The target, translation initiation factor IF-2 subunit beta from Nanoarchaeota: MIPKYEDMLDEVYEKLSKIKVSHGSSLGLISVPLPKVNYIGKWTSIENTKNILEVINRDITLLALFFQKEFNVPSKIEDNKIILQKKIDFEKIKDKLDKFVDIFVRCPVCKKLDTKIEKRERIYYIKCMVCGAESPIIYYIR

The starting design, a minibinder of 76 residues: SKKDRAEVAFNKGLKLVSEFIEIIKLSEKLSQKEKNKKIRKLKKYRKEFKEIEDDEEKSLKKFEEVYYEFKPLLNQ

The site had two parts. A helix near the target's N terminus presented a hydrophobic stripe of Tyr5, Met8, Leu9, Val12, Leu16 and Ile19, bordered by charged residues. Beside it lay a strand carrying Val37 to Tyr39, and the stretch from Lys87 to Glu91, where a loop ran into another helix. The binder's first and third helices lay against the stripe, and the first also reached the neighbouring patch.

All structures were predicted, and each outcome came from comparing computed interfaces, with nothing measured.

## Asn11Asp

Asn11Asp, in the binder's first helix, left the modelled interface about as good as that of the starting design. Both side chains rested on target Tyr39, and a hydrogen bond to target Lys87 became a salt bridge. The added charge brought no evident advantage, so the starting design remained the running best.

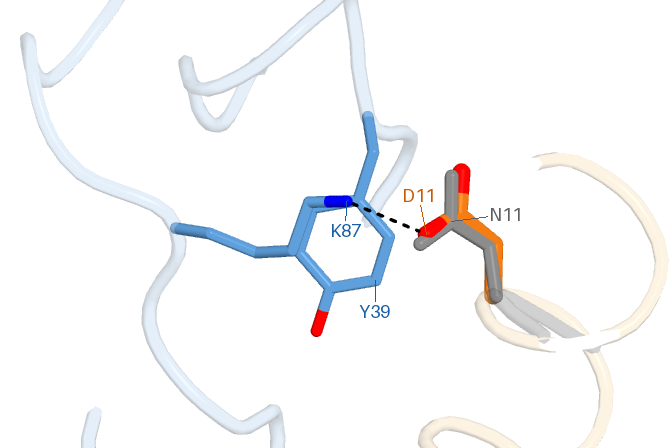
Asn11Asp beside target Tyr39 and Lys87, with the old side chain in gray, the new one in orange and target residues in blue. Only one of the repeated predictions is pictured each time, with dashes for its possible hydrogen bonds; some don't hold up in repeat predictions, and the text doesn't count them.

## Lys15Gln

Lys15Gln, one turn along the same helix, gave a large predicted gain and became the running best. Lysine had touched target Leu9 and hydrogen-bonded to the backbone of target Val37. Glutamine gave up that bond and lay against both Leu9 and Phe90 of the target. Elsewhere, binder Asp4 gained a salt bridge to target Lys87 and binder Asn11 a hydrogen bond to the target's Phe90 backbone, while binder Glu22 lost target Lys94. A neutral side chain may sit more easily than a charged one between two hydrophobic residues.

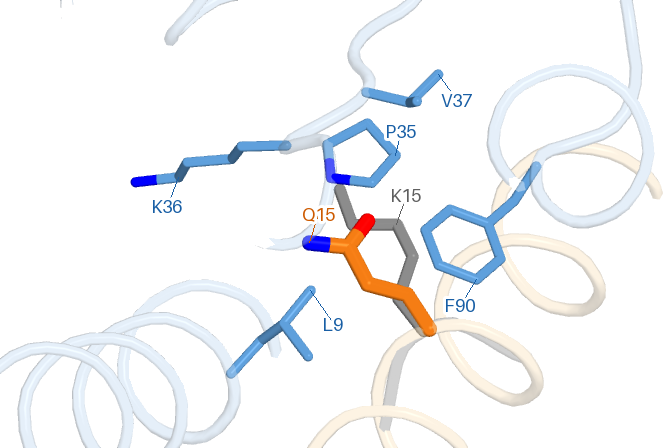
Lys15Gln near target Leu9, Val37 and Phe90, with the old binder laid onto the new pose.

## Gln15Thr

With Gln15Thr, the modelled interface deteriorated sharply. Threonine still met target Leu9 but no longer reached Phe90, and binder Asn11 and Lys12 lost their hydrogen bonds to the target backbone. A short, branched side chain probably spans this gap poorly, and it is also less suited to a helix.

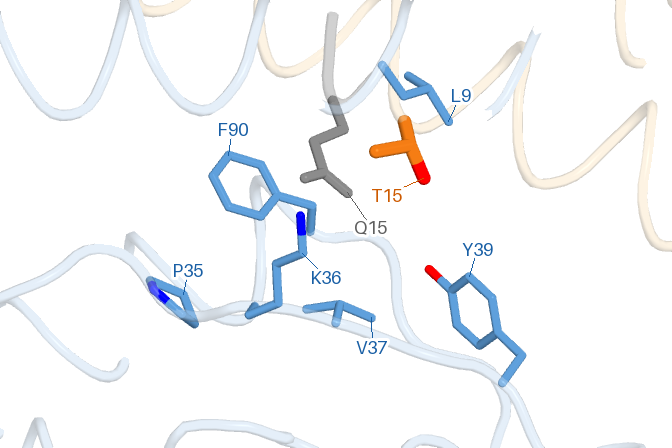
Gln15Thr with target residues including Leu9, Val37, Tyr39 and Phe90.

## Gln15Trp

Gln15Trp was disfavored by the calculation. Tryptophan kept target Leu9 but left Phe90 for the target's Lys36, Asn38 and Glu47, hydrogen-bonding to Asn38 and the Val37 backbone. Meanwhile, binder Asp4 and Glu7 lost their salt bridges to target Lys87. Making room for the bulky ring may have cost more than its new contacts returned.

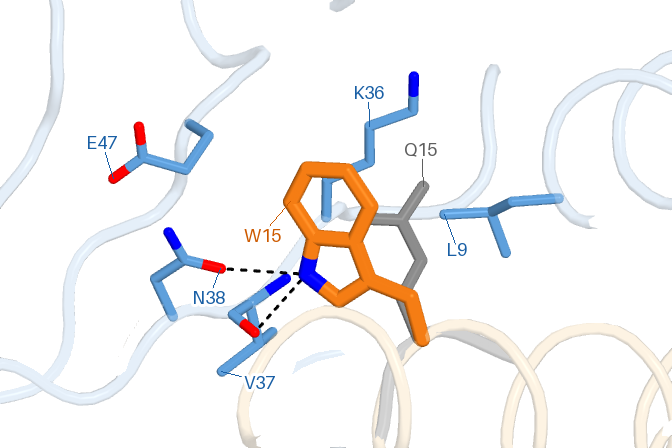
Gln15Trp among target Leu9, Lys36, Val37, Asn38 and Glu47, with the old binder superposed on the new pose.

## Glu22Ala

The Glu22Ala mutant was expected to be a much weaker binder than the running best. Farther along the first helix, glutamate had lain against target Leu16 and Leu34 and formed a salt bridge with target Lys20. Alanine retained only Leu16. The long side chain appeared to supply packing as well as charge, and a methyl group could replace little of that.

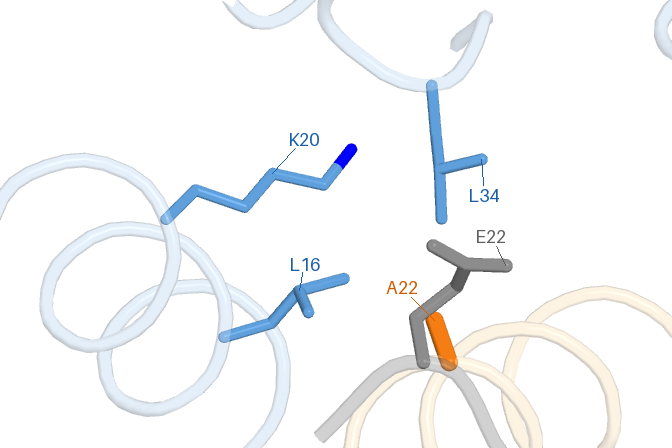
Glu22Ala with target Leu16, Lys20 and Leu34.

## Leu74Phe

Leu74Phe, near the end of the third helix, brought neither a predicted gain nor a loss. The ring covered the same target residues as leucine: Glu11, Val12 and Lys15. A backbone hydrogen bond to target Lys15 merely moved from binder Gln76 to position 74. Leucine was kept.

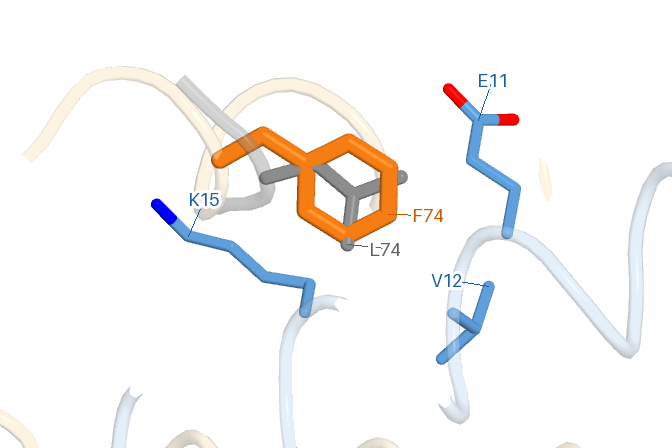
Leu74Phe against target Glu11, Val12 and Lys15.

## Glu22Asp

Glu22Asp was predicted to destabilize the complex. Aspartate preserved the contact with target Leu16 and the salt bridge to target Lys20 but, being one methylene shorter, lost target Leu34. The penalty was milder than with alanine, which suggested that an acid helped but that glutamate's reach also mattered.

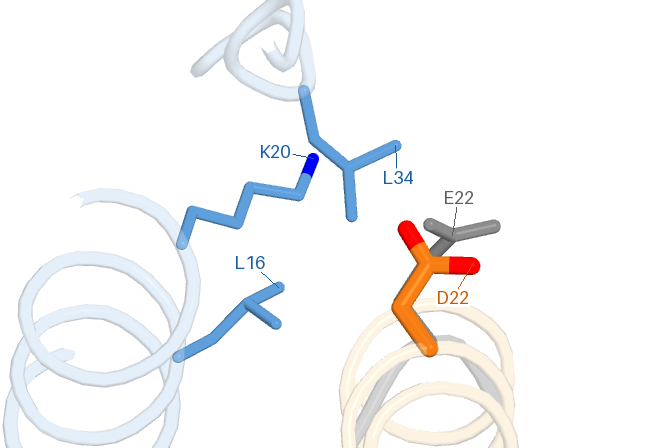
Glu22Asp beside target Leu16, Lys20 and Leu34.

## Arg46Glu

Arg46Glu reversed a charge on the second helix, and the calculation was indifferent to it. A salt bridge with target Glu91 gave way to two neighbouring negative charges. Binder Glu22 also lost its bridge to target Lys20, while binder Lys12 gained a hydrogen bond to target Asn38. These contacts did not readily explain the tolerance, though water may screen such charges. Arginine stayed.

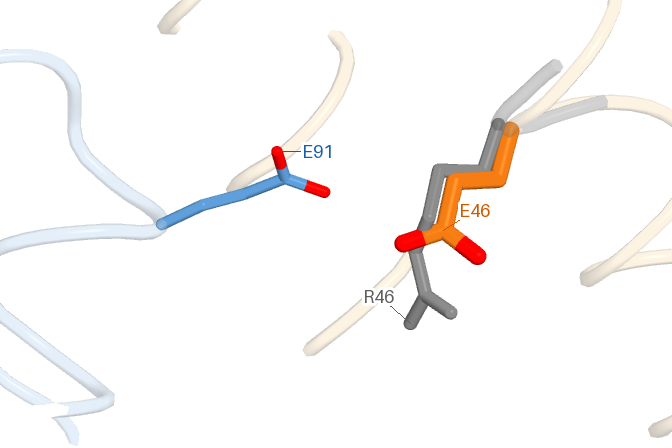
Arg46Glu opposite target Glu91.

## Phe63Trp

Phe63Trp, on the third helix, produced a large predicted loss. Phenylalanine had nestled among target Met1, Tyr5, Met8 and Leu9, and tryptophan kept all but Met1. On the first helix, binder Glu19 lost its hydrogen bond to the target's Tyr13 backbone, and binder Glu22 its bridge to target Lys20. The larger ring may have disturbed how both helices sat on the stripe.

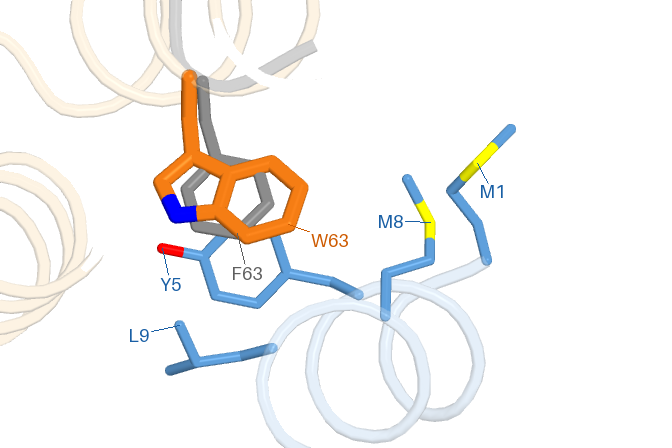
Phe63Trp among target Met1, Tyr5, Met8 and Leu9.

## Tyr67Glu

Tyr67Glu, a turn farther along the third helix, was strongly disfavored by the calculation. Tyrosine had covered target Met8 and Val12 and hydrogen-bonded to target Glu11, whereas glutamate touched only Met8. The likely costs were poorer cover of the hydrophobic stripe and an acid that made an unsuitable partner for target Glu11.

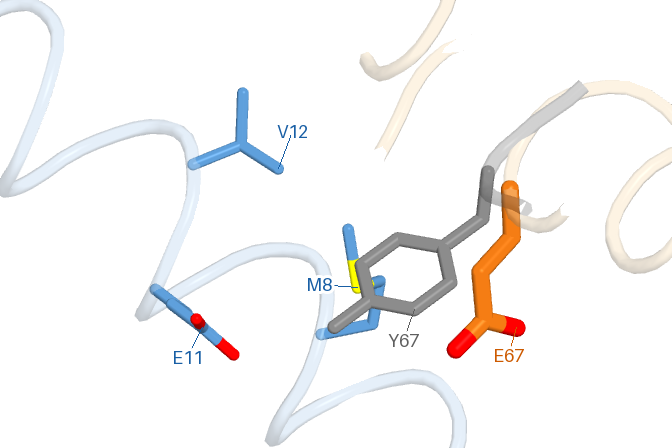
Tyr67Glu with target Met8, Glu11 and Val12.

## Gln15Leu

Gln15Leu made the modelled interface deteriorate. Leucine held on to target Leu9 but exchanged Phe90 for Val37 and Tyr39 on the target's strand. Binder Asn11 lost its bond to the target's Phe90 backbone, and the salt bridges to target Lys87 disappeared, as they had with tryptophan. Greater hydrophobicity alone did not seem to suit this position.

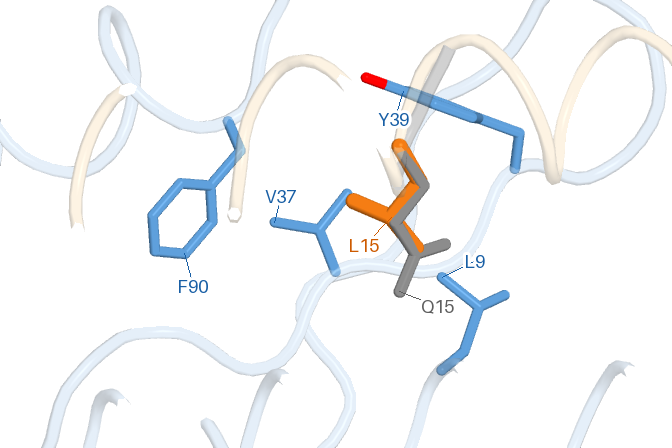
Gln15Leu near target Leu9, Val37, Tyr39 and Phe90, with the old binder overlaid on the new pose.

## Tyr67Arg

Tyr67Arg was predicted to destabilize the complex greatly. Arginine kept target Met8 and made a salt bridge with target Glu11 but, like glutamate, lost target Val12. Since both charges fared badly, the aromatic ring's packing was probably the main contribution of tyrosine.

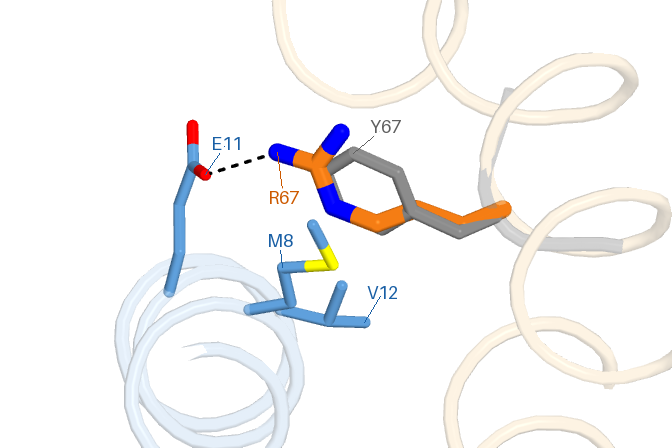
Tyr67Arg beside target Met8, Glu11 and Val12.

## Glu7Phe

With Glu7Phe, early in the first helix, the modelled interface improved greatly, and this mutant became the running best. Glutamate had formed a salt bridge with target Lys87 but sat close to the like charge of target Asp89. Phenylalanine lay against both and also reached target Tyr39. Relief of repulsion and added ring packing plausibly outweighed the lost bridge.

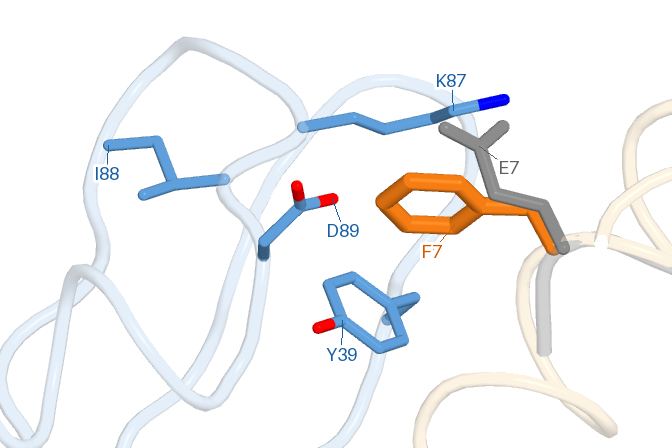
Glu7Phe with target Tyr39, Lys87, Ile88 and Asp89.

## Phe7Gln

Phe7Gln led to a predicted loss. Glutamine only grazed target Lys87 and Asp89 and no longer met target Tyr39. Because it too is neutral, the comparison suggested that phenylalanine offered useful packing beyond the removal of a negative charge.

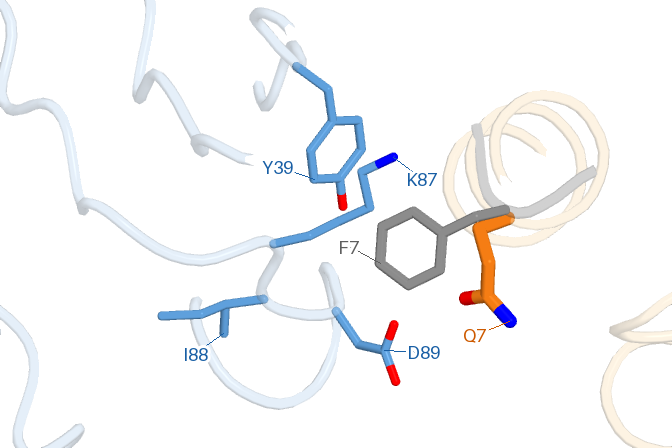
Phe7Gln near target Tyr39, Lys87, Ile88 and Asp89.

## Leu14Met

The Leu14Met mutant was expected to be a stronger binder and was carried forward as the running best. Both side chains, midway along the first helix, leaned on target Glu91, so their own contacts did not explain the gain. Nearby, binder Asn11 gained packing and a hydrogen bond with target Asp89. Flexible methionine may have let the helix settle better against that loop.

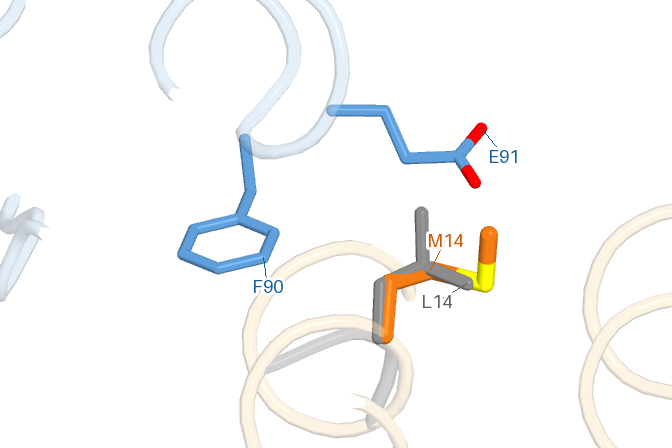
Leu14Met beside target Phe90 and Glu91.

## Ser18Tyr

Ser18Tyr, one turn farther on, made no appreciable difference to predicted binding and was not kept. Serine had touched only target Phe90. Tyrosine also reached target Glu91 and Lys94, with a hydrogen bond to Glu91. Extra contacts with flexible, charged side chains may have been worth little here.

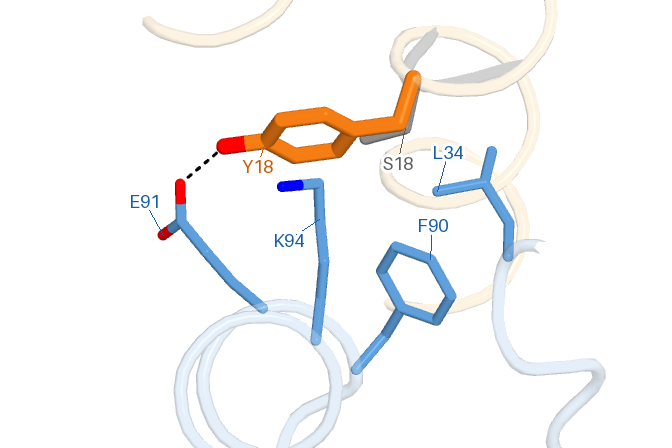
Ser18Tyr with target Leu34, Phe90, Glu91 and Lys94.

## Leu16Met

After the binder's Leu16Met change, the modelled interface was about as good as before. Either side chain extended from the first helix to target Leu9 and Val12, and the mutant added a contact between binder Ile23 and target Lys15. These similarly sized hydrophobic residues seemed interchangeable, and leucine remained.

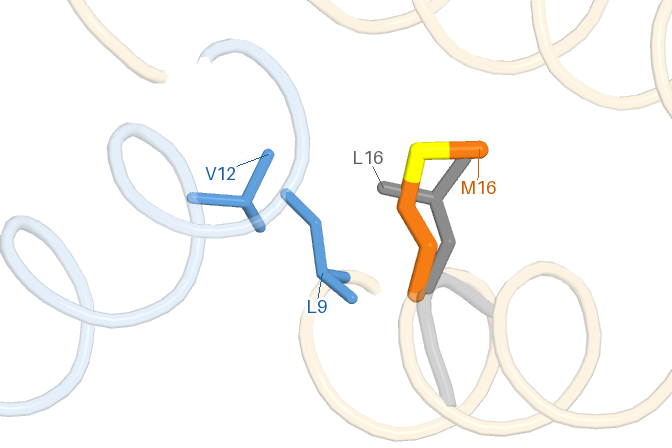
Leu16Met against target Leu9 and Val12.

## Phe7His

Phe7His was neither favored nor disfavored by the calculation, so phenylalanine stayed. Histidine kept the packing against target Tyr39 and Lys87 and met target Asp89 with a hydrogen bond. Set beside glutamate and glutamine, this suggested that the useful feature was a flat ring, which could be polar.

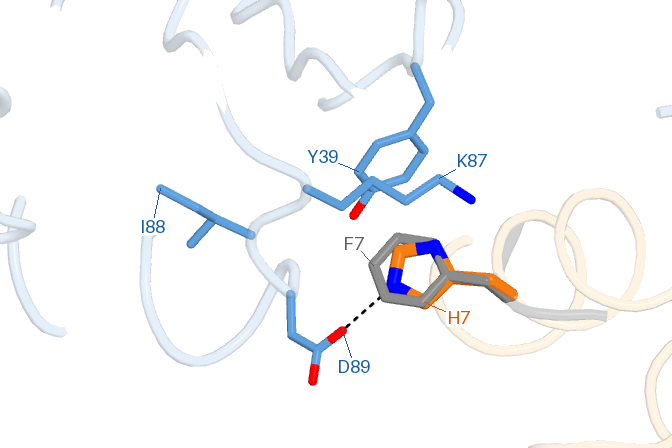
Phe7His beside target Tyr39, Lys87, Ile88 and Asp89.

## Gln15Lys

Gln15Lys restored the starting residue and caused a large predicted loss. This time lysine touched both Leu9 and Phe90 of the target, as glutamine did, so reaching Phe90 was not enough. Binder Lys12 and Glu19 lost their hydrogen bonds to the target backbone, and binder Val8 lost target Tyr39. A charge between hydrophobic neighbours may have unsettled the helix.

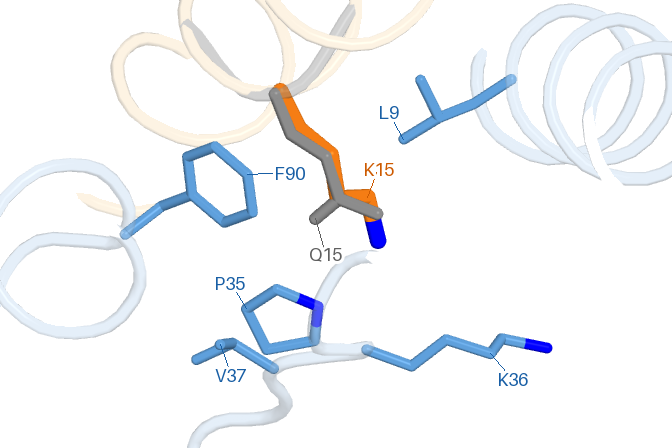
Gln15Lys with target residues including Leu9, Val37 and Phe90.

## The final design

The best design overall: SKKDRAFVAFNKGMQLVSEFIEIIKLSEKLSQKEKNKKIRKLKKYRKEFKEIEDDEEKSLKKFEEVYYEFKPLLNQ

It carried Glu7Phe, Leu14Met and Lys15Gln, all on the first helix. Its interface was predicted with confidence, and it was expected to be a much stronger binder than the starting design.

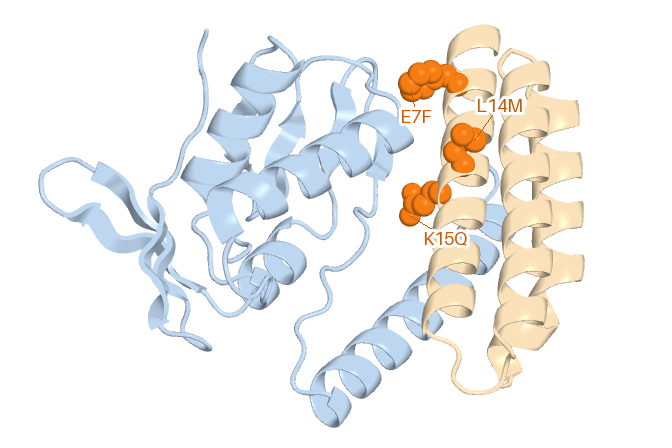
The whole final complex, with the target in pale blue, the binder in pale orange and the side chains changed by Glu7Phe, Leu14Met and Lys15Gln as orange spheres.

## What this target wants from a binder

Along the target's hydrophobic stripe, the predictions favored phenylalanine at binder position 63, tyrosine at 67 to cover target Met8 and Val12, and glutamate at 22, long enough to reach target Leu34 while pairing with Lys20. Toward the neighbouring patch, they favored neutral, polar glutamine at 15, methionine over leucine at 14, and a ring at 7, either phenylalanine or histidine, against target Tyr39 and Lys87. Binder positions 11, 16, 18, 46 and 74 each tolerated the one alternative tried, without predicted benefit.

The predictions disfavored lysine, threonine, leucine or tryptophan at 15, a shorter side chain at 22, tryptophan at 63, either charge at 67, and glutamate or glutamine at 7. On the whole, they favored side chains that fitted the surface and preserved the binder's hydrogen bonds to the target backbone over those that simply added bulk or a salt bridge.